Designing a minibinder against an RNA 2',3'-cyclic phosphodiesterase

How does a small protein hold on to a surface where arginines lie among phenylalanines, prolines and alanines? The charged groups need water or a polar partner, while the nonpolar ones beside them gain from being covered. That is the problem posed by our site on the RNA 2',3'-cyclic phosphodiesterase from Desulfovibrionaceae.

Here is the target sequence: MPRLFVGIGLPPAHQAVAAGLVARLRPLACGPATWTRPDNAHLTLKFLGETDAARLPDITAALGRVAFAPFPLAVAGGGFFPSPSRPRVVWAGLAEGADSCRTLAAAVDAALARIGFAVEARPFAAHLTLGRLRDASRGCDVRGMLAVLGETVWPPATVEALTLYESTLGPQGPRYVALARFAGQEA

And here is the starting design, a helical minibinder of 65 residues: SVEDIVFFLQNTDDLGDDEIRNELKDYSERELREVIAIMEARGLGRHERRVKRLILEALAEMARQ

A model of the two together, with the target as the first chain:
């Protein structure tokens, strides 16, 4: 069964910045880690999980009805999940567009709920995952990683579409394939 | 804080069950019980029910040791 999620893909300029950022973060991490591929750079709006492929037409139709206007997005800074003292995920944040992403995520959630997907119980927090630190909660240069995140400059972007992705796991981490793209409505 | 742990575990949708089980080893029995309590108080989605199941397995293992 395909593993699906709905997200916002980032443009080639952001993919290039993410690649450089990961290269700088890699030597500061302690132990094994899985780093986001540059072409996988995205914001997740809703994770659907393992989904019957027979549901794809209904999912596509529901997502096609999600209305939104394109909006600005500014990536800046970052942090760790669950915390800097227990760094399991390294992520970049948003200086602009977080509220618009939250609104879009709520619209996606509502559209999919109409066709039987569970409503999200968790609060939405827009973020760009850069890597997962395996077994490496201790000994990471967290201050160094925060400095690299904080000094990284990202180009401006506009969110113009949402995308339905399929995720497959490989030996180098997940690979994402865009199944469908849903453009926003220009003003 | 335990709320940070809840948020982290809620965002493990892309992980397999064994990977999630490995993450749970970093937390105490008290922390894990509090995670369940917080998730239940906020409502359990599909992923939260999966995480709760894996936490209950981990707690049962701790009780046998």

Every structure and binding outcome we discuss is a computed prediction, not a measurement. Each design makes replacements in the running best, which at first is the starting design.

1. We begin with F7->W in the binder's first helix, and the design is predicted to bind more weakly. Phenylalanine rests against target F81 and A125, and tryptophan keeps the same partners. The contacts do not explain the loss, though the larger ring may fit this nonpolar patch less comfortably.

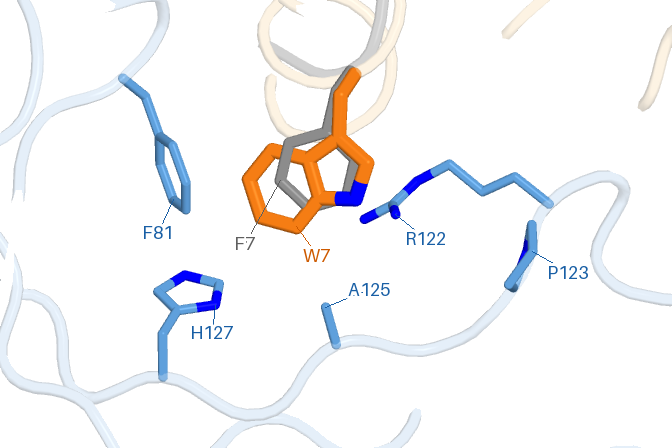
F7->W, with the old side chain in gray, the new one in orange, and target F81, R122, P123, A125 and H127 in blue. Each close-up shows one of several predicted models, with close polar atoms joined by dashes; a bond that most other predictions lack is treated as absent in the text.

2. D14->E, in the loop after that helix, leaves predicted binding about the same. Both residues make a backbone hydrogen bond with target R3. The longer glutamate gives up aspartate's salt bridge to target R132 and lies against target F47, perhaps an even trade. The running best keeps aspartate.

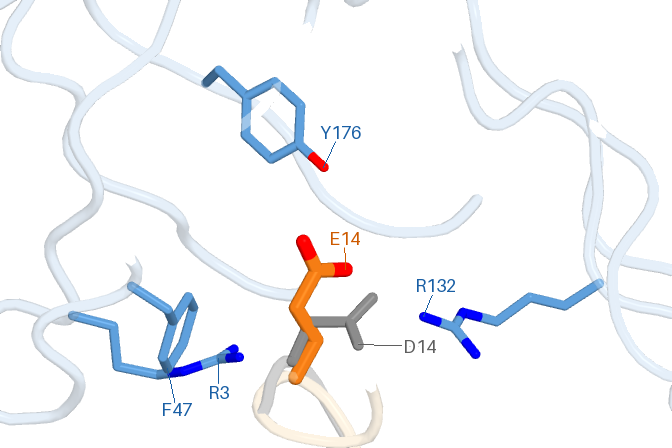
D14->E beside target R3, F47, R132 and Y176.

3. With D13->R, next door, the design is predicted to bind far more weakly. Aspartate sits against target F47 and forms a salt bridge with target R122; with arginine, the binder cannot be placed reliably. A long, positive side chain facing another arginine is a plausible cause.

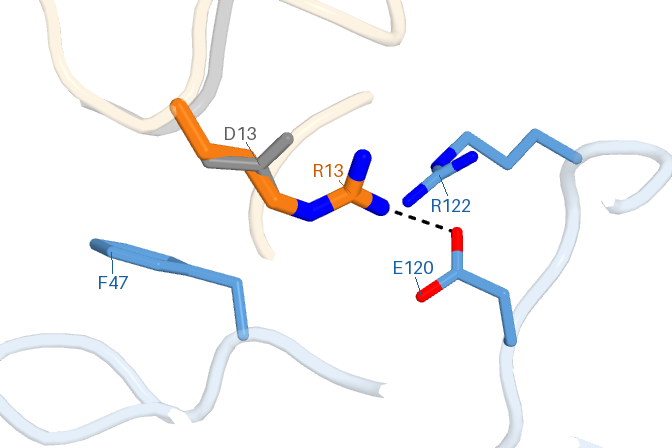
D13->R with target F47, E120 and R122.

4. Back in the first helix, I5->L is predicted to make the binder hold more weakly. Isoleucine only grazes target P82 and R86, and leucine grazes just the proline. Such faint contacts offer little explanation.

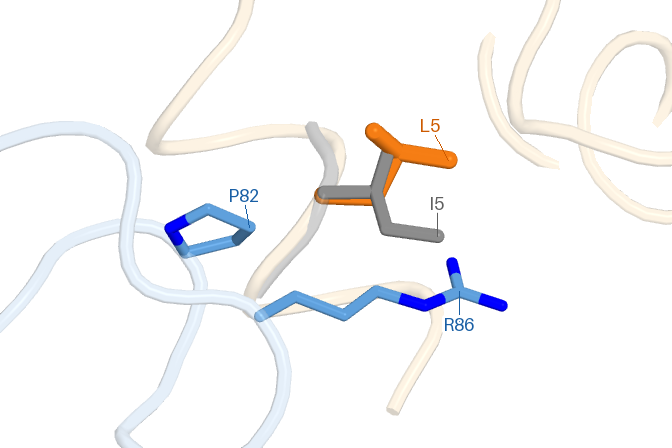
I5->L near target P82 and R86.

5. D4->A + E48->Y changes the first and fourth helices, and this design is expected to bind far more weakly. Beforehand, binder D4 leans on target P82, while binder E48 skims target A121 and R122. Afterward there is no dependable arrangement to inspect, and we cannot divide the blame between the replacements.

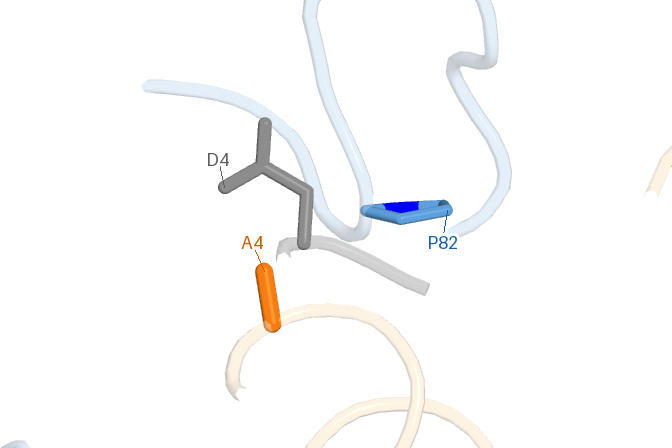
D4->A next to target P82.

6. For L15->V + R42->H, the prediction is much weaker binding. In the binder's loop, valine still meets target R132, as leucine does. In the third helix, histidine brushes target A121, where arginine has no lasting partner. These small contact changes neither explain so large a loss nor single out either replacement.

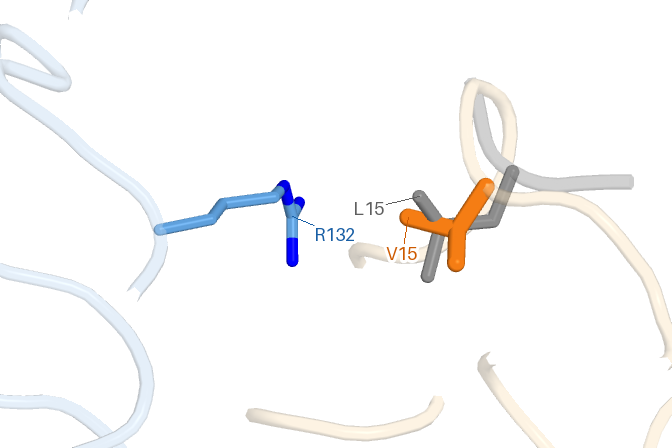
L15->V alongside target R132.

7. F8->A + Q10->N, both in the first helix, gives a design predicted to bind more weakly. Binder F8 nestles among target F81, P82, R88 and V89, and alanine no longer reaches R88 or V89. The salt bridge from binder E23 to target R88 also disappears. Asparagine preserves glutamine's packing and backbone hydrogen bond with target R122. We might suspect the missing ring, but the pair does not isolate it.

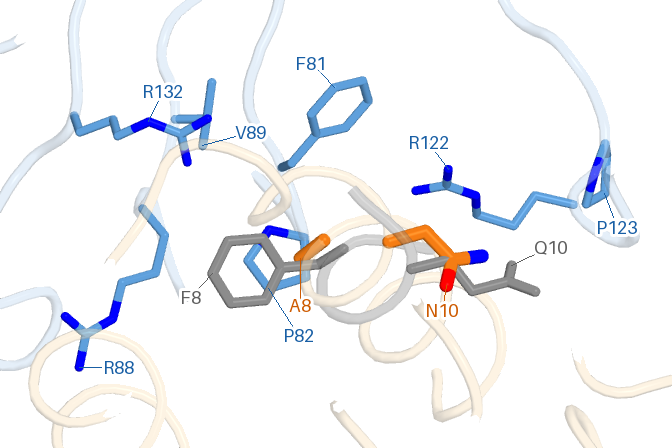
F8->A + Q10->N among target residues including F81, P82, R88, V89 and R122.

8. The loop replacement D13->G is predicted to make the design bind more tightly. Aspartate's packing against target F47 and salt bridge to target R122 give way to glancing contact with target R3 and F47. Elsewhere, binder D26 gains a backbone hydrogen bond with target R86, binder E48 settles against target A121, and binder Q10 loses its backbone hydrogen bond with target R122. Glycine allows unusual backbone angles and takes up little room, so it may let the binder seat itself differently. This becomes the running best.

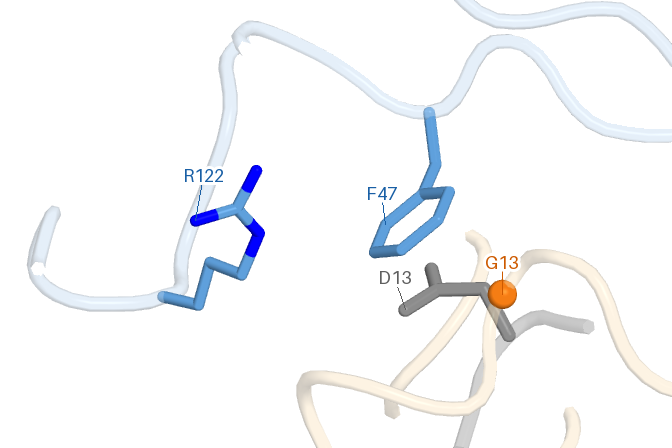
D13->G with target F47 and R122.

9. On this glycine-bearing loop, D14->E yields a design predicted to bind more weakly. Aspartate now touches target F47, forms a salt bridge with target R132, and hydrogen bonds with target Y176 and, through backbone, target S167. Glutamate retains the packing and salt bridge but trades those hydrogen bonds for a backbone one with target R3. The replacement that is neutral in design 2 may cost more here because aspartate has more to lose.

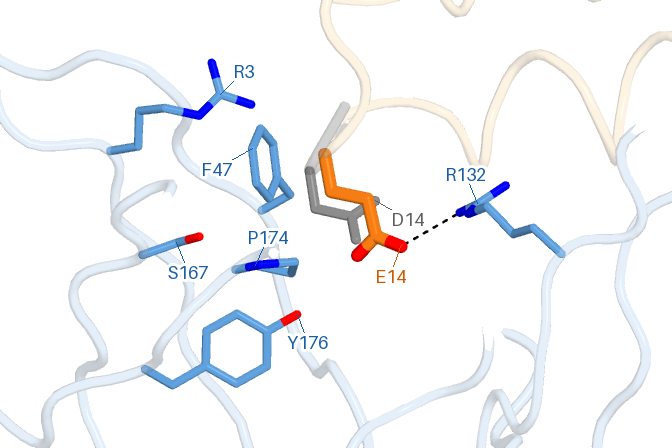
D14->E amid target R3, F47, R132, S167 and Y176.

10. With D14->P, we again get a prediction of weaker binding. Proline stays against target F47 and makes a backbone hydrogen bond with target R3, but the links to target R132, S167 and Y176 go, as does the bond between binder D26 and target R86. Losing the charge and stiffening the loop could both contribute.

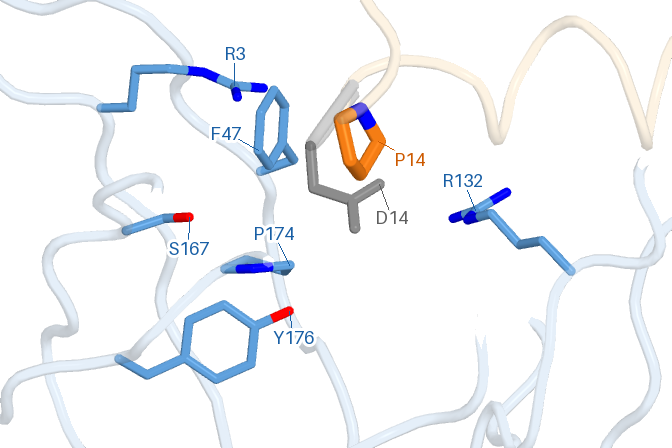
D14->P with target R3, F47, R132, S167 and Y176.

11. Next comes F8->R in the first helix, and the design is predicted to bind far more weakly. Phenylalanine covers target F81, P82, R88 and V89, whereas arginine leaves the binder's position uncertain. It probably suffers from bringing positive charge into a largely nonpolar patch already edged by arginine.

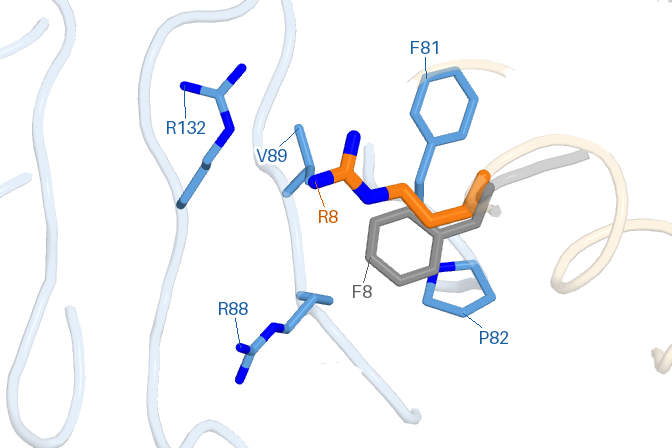
F8->R among target F81, P82, R88, V89 and R132.

12. G45->P, in the loop before the fourth helix, is also expected to make the binder hold far more weakly. Glycine lightly touches target V119 and A121. Proline presses against target A118 and A121, while binder E48 loses its contact with that same A121. The rigid ring may distort the turn, at a cost that added packing cannot repay.

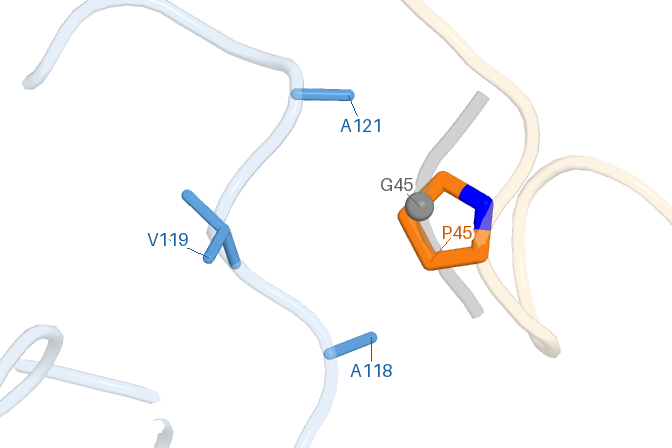
G45->P beside target A118, V119 and A121.

13. The design with E48->L, in the fourth helix, is predicted to bind more weakly. Glutamate rests on target A121; leucine instead meets target E120, with a backbone hydrogen bond. Binder N11 and R42 also gain contact with target H127 and P123, respectively. These gains do not explain the result, although removing a negative charge near an arginine-rich surface may matter.

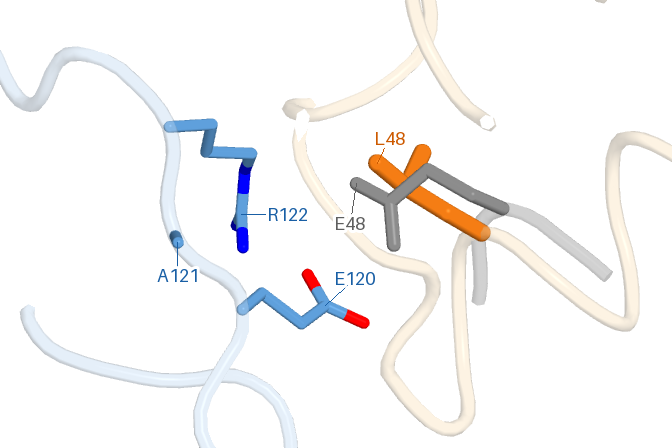
E48->L near target E120, A121 and R122.

14. Returning to the first loop, D14->N weakens predicted binding. Asparagine lies against target F5 and F47, without aspartate's links to target R132, S167 and Y176. Because the two side chains are almost the same size, this suggests that the carboxylate itself is useful.

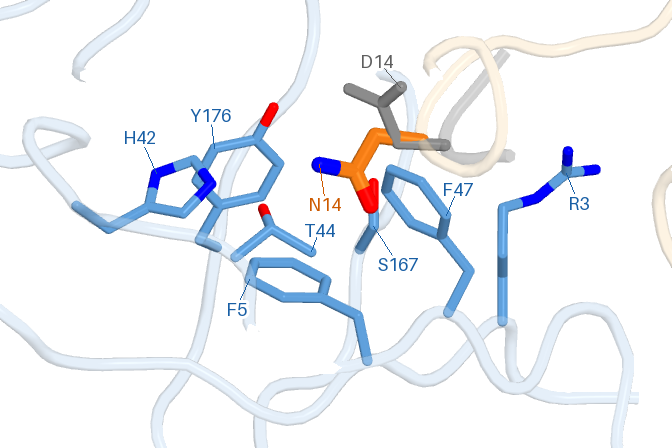
D14->N with target residues including R3, F5, F47, S167 and Y176.

15. With D14->Y, the design is predicted to bind far more weakly. Aspartate's polar network around target R132, S167 and Y176 gives way to a complex too uncertain to interpret. Tyrosine removes the charge and adds considerable bulk, which may be why it fares worse than asparagine.

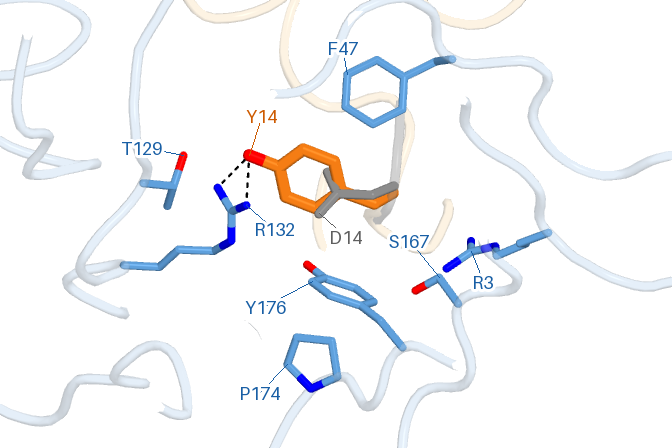
D14->Y amid target residues including R3, F47, R132, S167 and Y176.

16. Q10->G, late in the first helix, brings a large predicted drop in binding. Glutamine lies along target R122, while glycine offers that residue only a backbone hydrogen bond, and binder E48 loses touch with target A121. Glycine may both remove useful packing and loosen the helix.

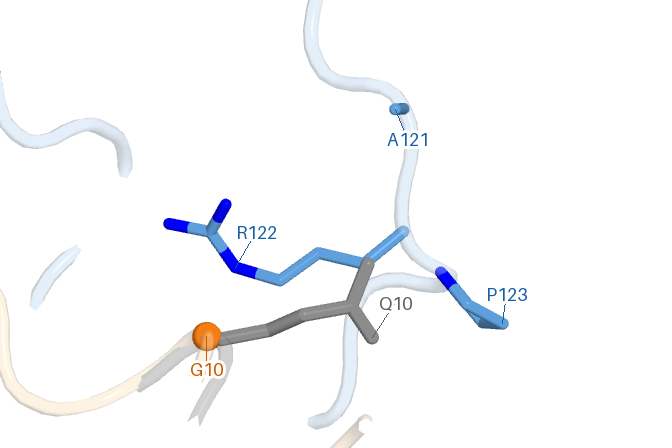
Q10->G beside target A121, R122 and P123.

17. With L15->Y in the loop, the design is predicted to bind more tightly. Tyrosine keeps leucine's contact with target R132 and adds a backbone hydrogen bond with target R3. Binder D14 also gains a backbone hydrogen bond with target R3, and binder E19 gains a salt bridge to target R132. An aromatic ring can associate favorably with arginine's flat, charged end, so it may suit this spot better than leucine or valine. The running best now carries G13 and Y15.

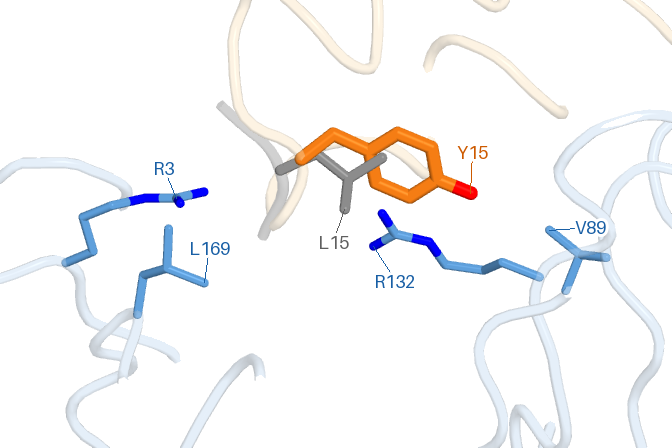
L15->Y with target R3, V89, R132 and L169.

18. N11->R + D14->E, where the first helix runs into the loop, gives a design predicted to bind more tightly. Asparagine hydrogen bonds with target R122; arginine stretches along target F81 and R122 and hydrogen bonds to the backbone of target P123, which may offset the like charge nearby. Binder D14 by now lacks its salt bridge to target R132, and glutamate restores it while keeping the contacts with target R3 and F47. Binder E48 slips off target A121. Neither replacement can take sole credit, and both join the running best.

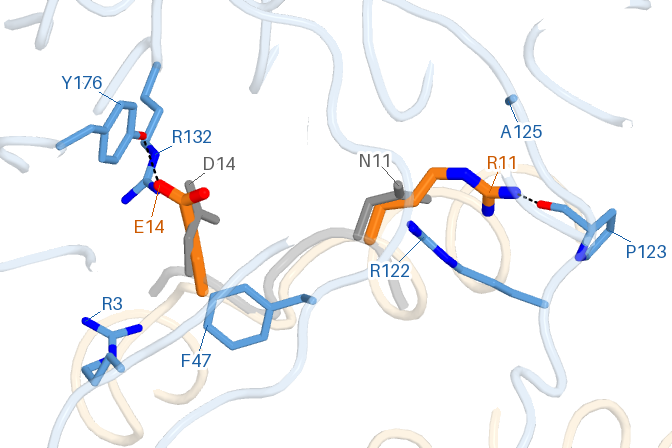
N11->R + D14->E among target residues including R3, F47, R122, P123 and R132.

The best design overall carries N11->R + D13->G + D14->E + L15->Y and is predicted to bind far more tightly than the start, with a confidently modelled interface.

Here is its sequence: SVEDIVFFLQRTGEYGDDEIRNELKDYSERELREVIAIMEARGLGRHERRVKRLILEALAEMARQ

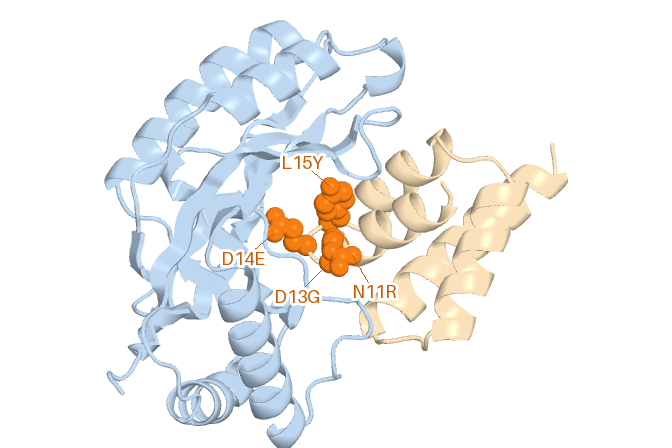
The whole final complex, with the target in pale blue, the binder in pale orange, and the side chains that differ from the start as orange spheres.

So what does this target want? The predictions favor a nonpolar center on the binder's first helix, with phenylalanines at positions 7 and 8 covering target F81 and its neighbors. Alongside them, binder D4 meets target P82, and binder Q10 and R11 lie against target R122, though R11 is tested only together with E14. Around that center, acids answer the arginines: binder E14 and E19 pair with target R132, binder E23 and D26 with target R88, and binder E31 with target R86.

In the binder's first loop, the predictions favor glycine at 13, tyrosine at 15 and an acid at 14, whose preferred length seems to depend on its neighbors. They argue against arginine at 8 or 13, tryptophan at 7, uncharged residues at 14, especially tyrosine, glycine at 10 and proline at 45. Even at the edge of the interface, they prefer the binder's original isoleucine at 5 and glutamate at 48 to leucine.